# Mutating a minibinder against a DUF1902 protein

The target was a DUF1902 domain-containing protein from a Gammaproteobacteria bacterium.

Target sequence: MAVRYEPSILYKNFDITPIIRIFDDGTESAAQYIITDVEGNDIGDPVDSLGDACRLIDSLNEMLELDDISETTFAIANKRSA

Starting binder: PSERELIRALLELAPMKMTDETVRAFARRNGQSPESLRRLKERVIAEGGSKTIPRLIDKVIEKVEALQ

Modelled complex:
Amino acid sequence: MAVRYEPSILYKNFDITPIIRIFDDGTESAAQYIITDVEGNDIGDPVDSLGDACRLIDSLNEMLELDDISETTFAIANKRSA
Amino acid sequence: PSERELIRALLELAPMKMTDETVRAFARRNGQSPESLRRLKERVIAEGGSKTIPRLIDKVIEKVEALQ
């Protein structure tokens, strides 16, 4: 079994690299997607779709950088429920 | 669960929207407490990999402590 790496896709602050497994009979797997941070380190295991990779990256950015929405939305919801 | 499995579970938690219920389920399913998550974070930092993972762990610790 072999693995083919396709060109990386830059999505916001992460790289997404498609991989395709090639079985001994020459058939190819569905693509999986490796997510790599700016330092070149993999973020977990490959995911099964480009959409899943993008959603994970969006969620990480929301939680880790300057996404006021998750904490602000919670605080706003509590205030309005009064 | 192994370190790799814990990191995978943390990464799956992020897209699920960290609500009280999802964070509580994560902690119970994976046997995690704020203390065990701090130890995981220290190990990940010592291994010198992604800085994204330690930051995610910090956010999860924050949520778990808020539920105590």

All structures and binding outcomes here were computed, and none was measured experimentally.

## 1. T to I at position 52

Changing T to I at position 52, in binder helix 4, raised predicted affinity sharply. Threonine had rested against the target's I43 and L60; isoleucine kept those neighbors and also reached F14 and L66. Removing a hydroxyl from such greasy surroundings probably helped. This variant became the running best.

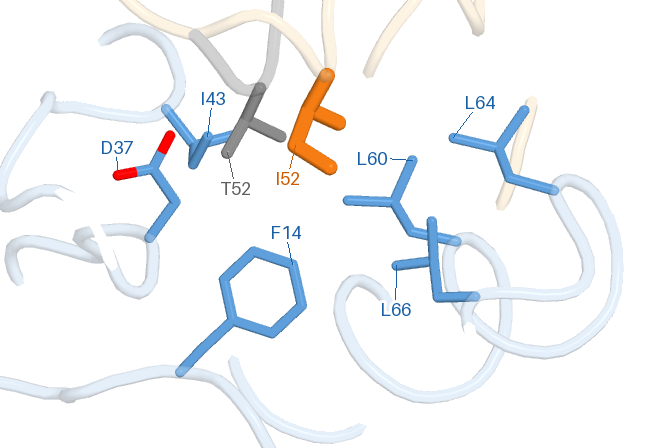
T to I at position 52, with the old side chain gray, the new one orange and target residues, including F14, I43, L60 and L66, blue. Here and below, any dashes link polar atoms that lie close in one sampled model; the text counts only contacts that most of the models share.

## 2. A to V at position 14

Predicted affinity rose with A to V at position 14, in helix 1. Alanine had made a backbone hydrogen bond to target S59, whereas valine nestled against L56, S59, L60 and M63 along the target helix. The added nonpolar surface apparently outweighed binder L11 losing touch with target L56. The mutation was kept.

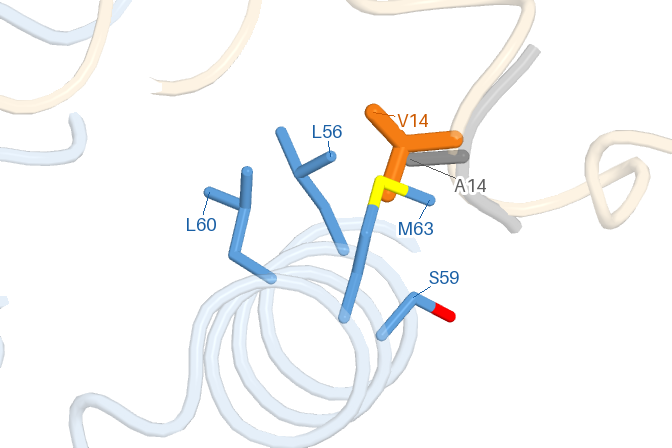
A to V at position 14, beside target L56, S59, L60 and M63.

## 3. R to E at position 4

With R to E at position 4, in helix 1, predicted affinity fell. Arginine had formed a salt bridge with target D45, but glutamate found no stable partner and was plausibly repelled by that aspartate. Binder P15 also lost contact with target L56. The running best kept R4.

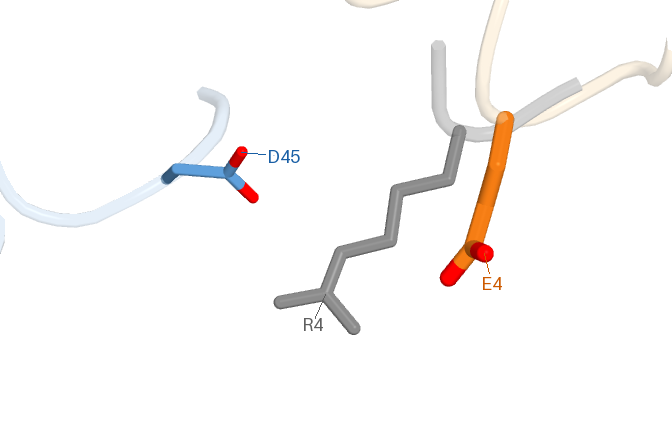
R to E at position 4, with target D45.

## 4. R to H at position 4, L to I at position 11

Combining R to H at position 4 with L to I at position 11 lowered predicted affinity. Histidine, shorter and mostly neutral, only grazed target D45 where arginine had formed a salt bridge. Residue 11 traded target I43 for L56, which binder P15 stopped touching. This variant could not separate the mutations' effects, and both were dropped.

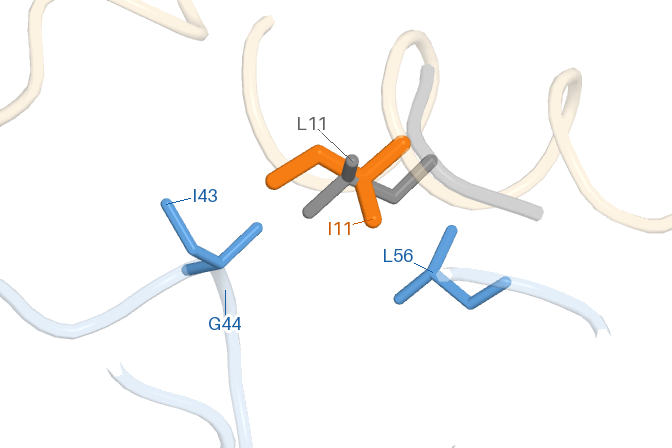
L to I at position 11, near target I43, G44 and L56.

## 5. P to V at position 15

The mutation P to V at position 15 brought a rise in predicted affinity and was carried forward. Both residues lay against target L56. Binder L11 regained its contact with that leucine, while binder K51 and I52 lost packing with target E39 and L60, respectively. These mixed changes gave no clear explanation, though replacing proline may have let helix 1 settle more comfortably.

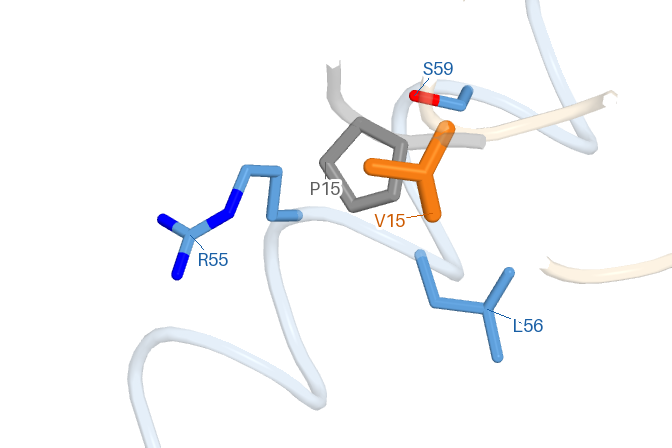
P to V at position 15, alongside target R55, L56 and S59.

## 6. V to L at position 14

Predicted affinity held about level after V to L at position 14. Valine had touched target L56, S59 and L60 in the running best, and leucine exchanged L56 for M63. Either aliphatic side chain seemed able to cover this helix face, so V14 stayed.

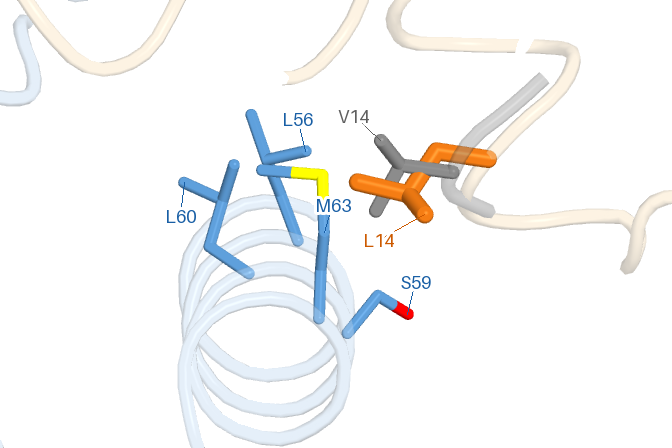
V to L at position 14, facing target L56, S59, L60 and M63.

## 7. I to W at position 52

A steep fall in predicted affinity followed I to W at position 52. Tryptophan retained isoleucine's contacts with target F14 and I43 and added D37 and L64. Touching more residues need not mean fitting better: the rigid indole was probably too bulky for this patch. I52 remained.

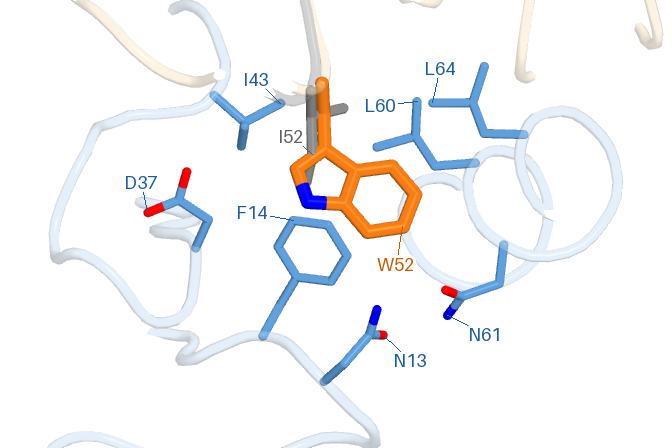
I to W at position 52, among target residues including F14, D37, I43 and L64.

## 8. R to Y at position 8

Mutating R to Y at position 8, in helix 1, reduced predicted affinity. The salt bridge to target D45 disappeared, and tyrosine made no lasting contact, although binder I52 regained target L60. As at position 4, a positive charge near D45 appeared to matter. The variant was discarded.

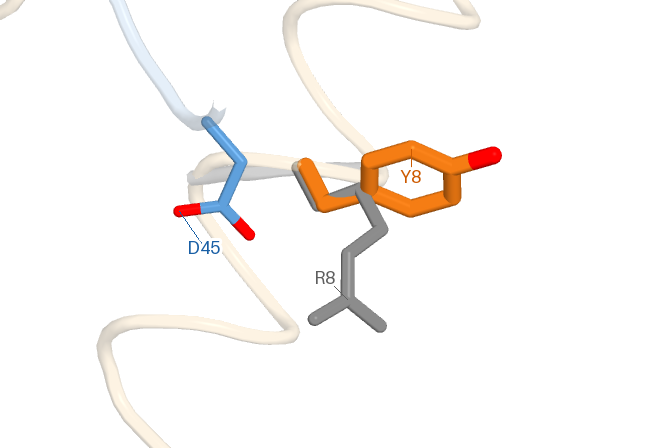
R to Y at position 8, with target D45.

## 9. R to K at position 55

The variant with R to K at position 55, in helix 4, showed essentially unchanged predicted affinity. Arginine's hydrogen bond to the backbone of target L64 gave way to lysine leaning on target L66, and binder I52 picked up target L60. The trade looked roughly even, and the running best retained R55.

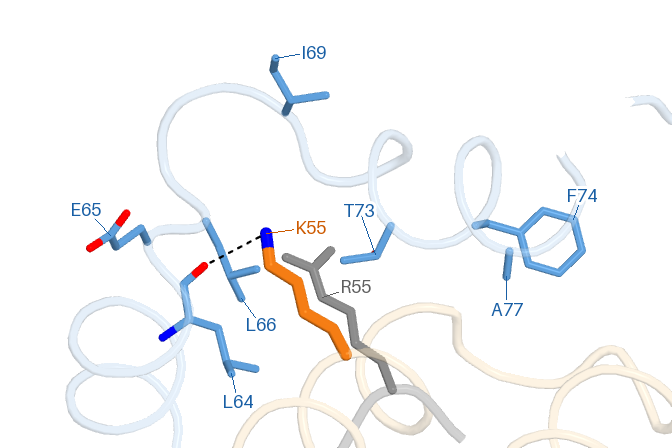
R to K at position 55, near target residues including L64, E65 and L66.

## 10. V to K at position 14, G to Y at position 48

Predicted affinity dropped heavily when V to K at position 14 was paired with G to Y at position 48. The binder adopted a different pose. Lysine met target L66 instead of valine's partners L56, S59 and L60. The loop glycine had only brushed target N41, while tyrosine lay against target L64 and L66 and hydrogen-bonded to the M63 backbone. A charge on the hydrophobic face, lost loop flexibility or both could have been responsible. Neither mutation was kept.

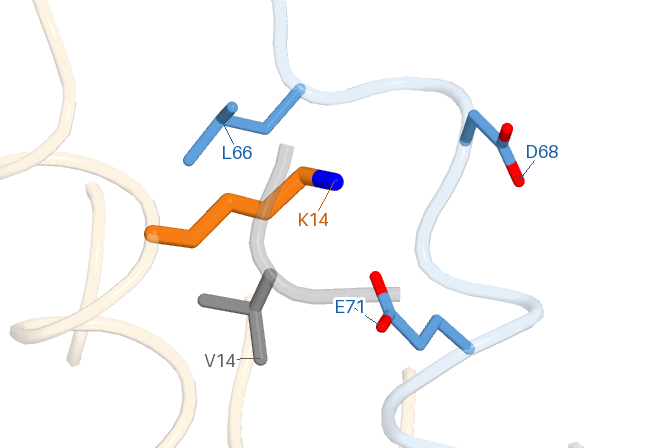
V to K at position 14, with the old binder superimposed on the new pose near target L66, D68 and E71.

## 11. M to N at position 16

Swapping M to N at position 16 made little difference to predicted affinity. Neither side chain at this helix 1 position engaged the target consistently, which probably explained the tolerance. Binder I52 regained target L60, but the running best stood.

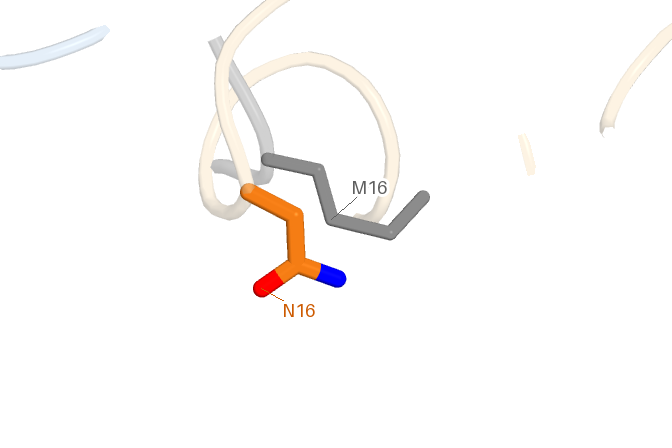
M to N at position 16, with no target residue close enough to show.

## 12. G to I at position 49, K to N at position 51

Together, G to I at position 49 and K to N at position 51 sent predicted affinity far down. Previously, loop residue G49 had skimmed target N41, and K51 in helix 4 had formed a salt bridge with target E39. The variant could not be placed reliably, so its contacts were unknown. Crowding the loop and removing the charge were both plausible causes. Both mutations were dropped.

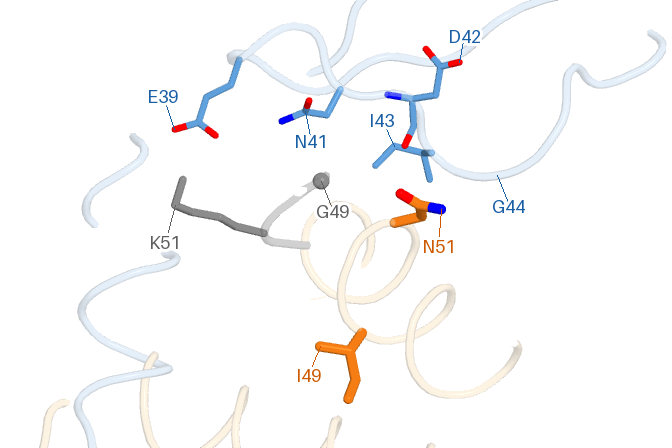
G to I at position 49 and K to N at position 51, overlaid on the earlier pose near target E39, N41, D42, I43 and G44.

## 13. L to Y at position 11

For L to Y at position 11, the fall in predicted affinity was large. Leucine had spanned target I43 and L56. In an altered pose, tyrosine sat against target F14, D37 and I43 and hydrogen-bonded to D37. The shift suggested that the original arrangement had no room for the ring. L11 stayed.

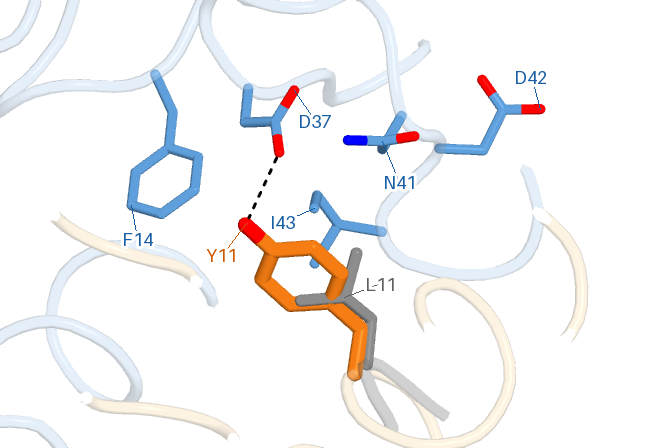
L to Y at position 11, with the old binder superimposed on the new pose near target residues including F14, D37 and I43.

## 14. R to L at position 55, D to N at position 58

Making R to L at position 55 along with D to N at position 58 left predicted affinity about where it was. Leucine replaced the hydrogen bond to target L64's backbone with a nonpolar contact to that residue, and binder I52 regained target L60. Position 58 had no persistent partner before or after. The hydrogen bond again seemed dispensable, but the variant was not adopted.

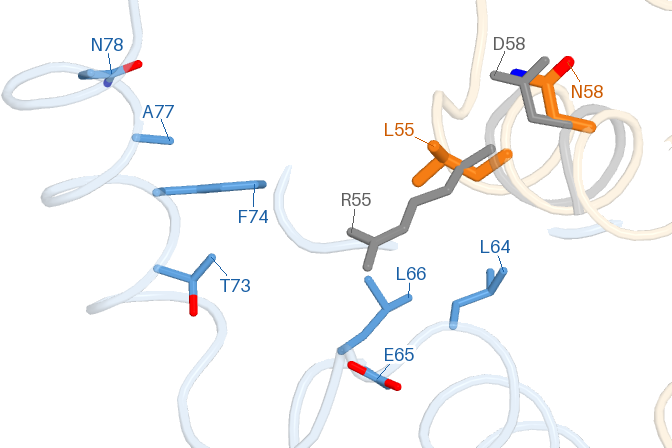
R to L at position 55 and D to N at position 58, near target residues including L64, E65 and L66.

## 15. L to I at position 11

On its own, L to I at position 11 lowered predicted affinity. Isoleucine kept target L56 but lost I43. Binder R4 also lost its salt bridge to target D45, and V15 came away from target L56, although I52 regained target L60. Branching closer to the backbone may have nudged helix 1 out of position. The running best kept leucine.

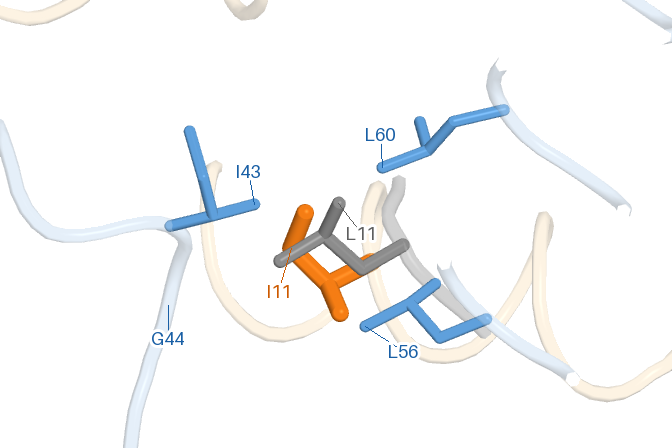
L to I at position 11, beside target I43, G44, L56 and L60.

## 16. A to V at position 27, L to M at position 56

Predicted affinity went up with A to V at position 27 plus L to M at position 56, and both were carried forward. In helix 4, leucine had made only glancing contact with target L64, whereas methionine settled against target M63. Binder I52 also regained target L60. Position 27, in helix 2, had no stable target contact either way. The flexible methionine offered the more direct explanation, but neither mutation was tested alone.

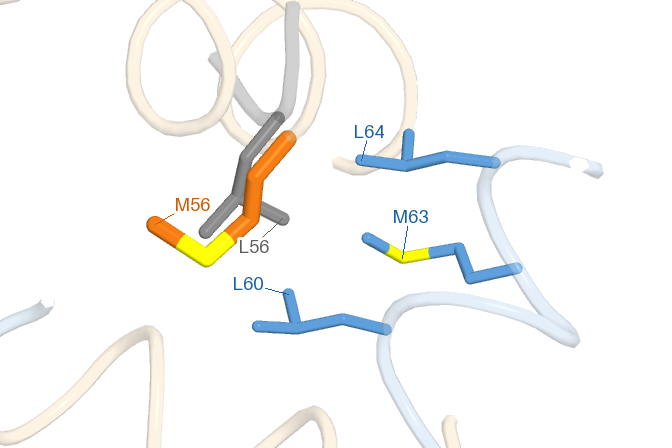
L to M at position 56, next to target L60, M63 and L64.

## 17. T to H at position 22

After T to H at position 22, in helix 2, predicted affinity hardly moved. Neither residue held a contact with the target, and a new one between binder K59 and target L64 brought no evident benefit. The mutation was left out.

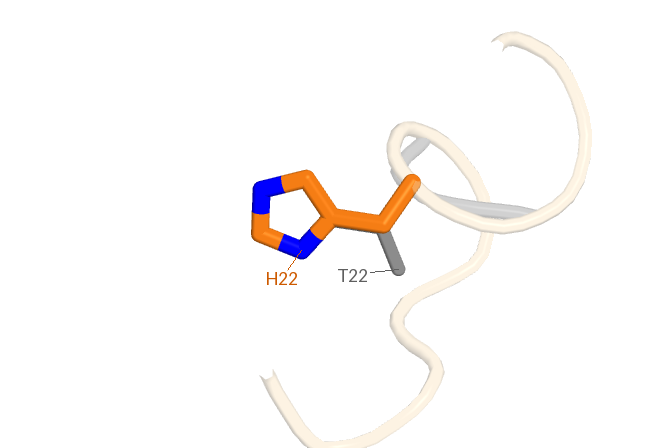
T to H at position 22, with no target residue near enough to draw.

## The overall best design

Variant 16 was the overall best, with a confidently modelled interface and far higher predicted affinity than the start. Its mutated residues were V14, V15, V27, I52 and M56.

Final binder: PSERELIRALLELVVMKMTDETVRAFVRRNGQSPESLRRLKERVIAEGGSKIIPRMIDKVIEKVEALQ

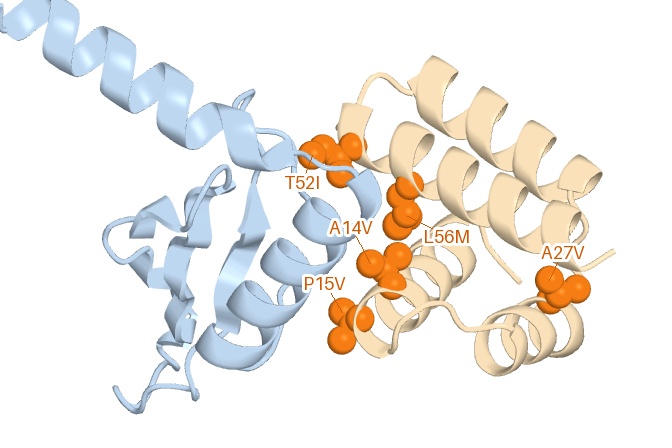
The final complex, with the target pale blue, the binder pale orange and side chains that differ from the start as orange spheres.

## What this target wants from a binder

The predictions favored medium-sized nonpolar side chains against the target's F14, I43 and helical surface from L56 to L66. On the binder, that meant isoleucine at 52, leucine at 11, valine or leucine at 14 and valine at 15. Binder M18 and M56 met target M63, though M56 was only assessed together with V27.

Around that core, the predictions favored arginines at binder positions 4 and 8 for target D45 and, less certainly, lysine at 51 for target E39. The final model also paired binder K17 with target E62 and binder S50 with target D37. Binder positions 16, 22, 55 and 58 tolerated the mutations tried.

The predictions argued against large aromatics at 11 or 52, isoleucine at 11 and loss of either arginine facing D45. They also disfavored the variants that put bulky residues in place of loop glycines 48 or 49, although one also introduced a charge at 14 and the other removed one at 51.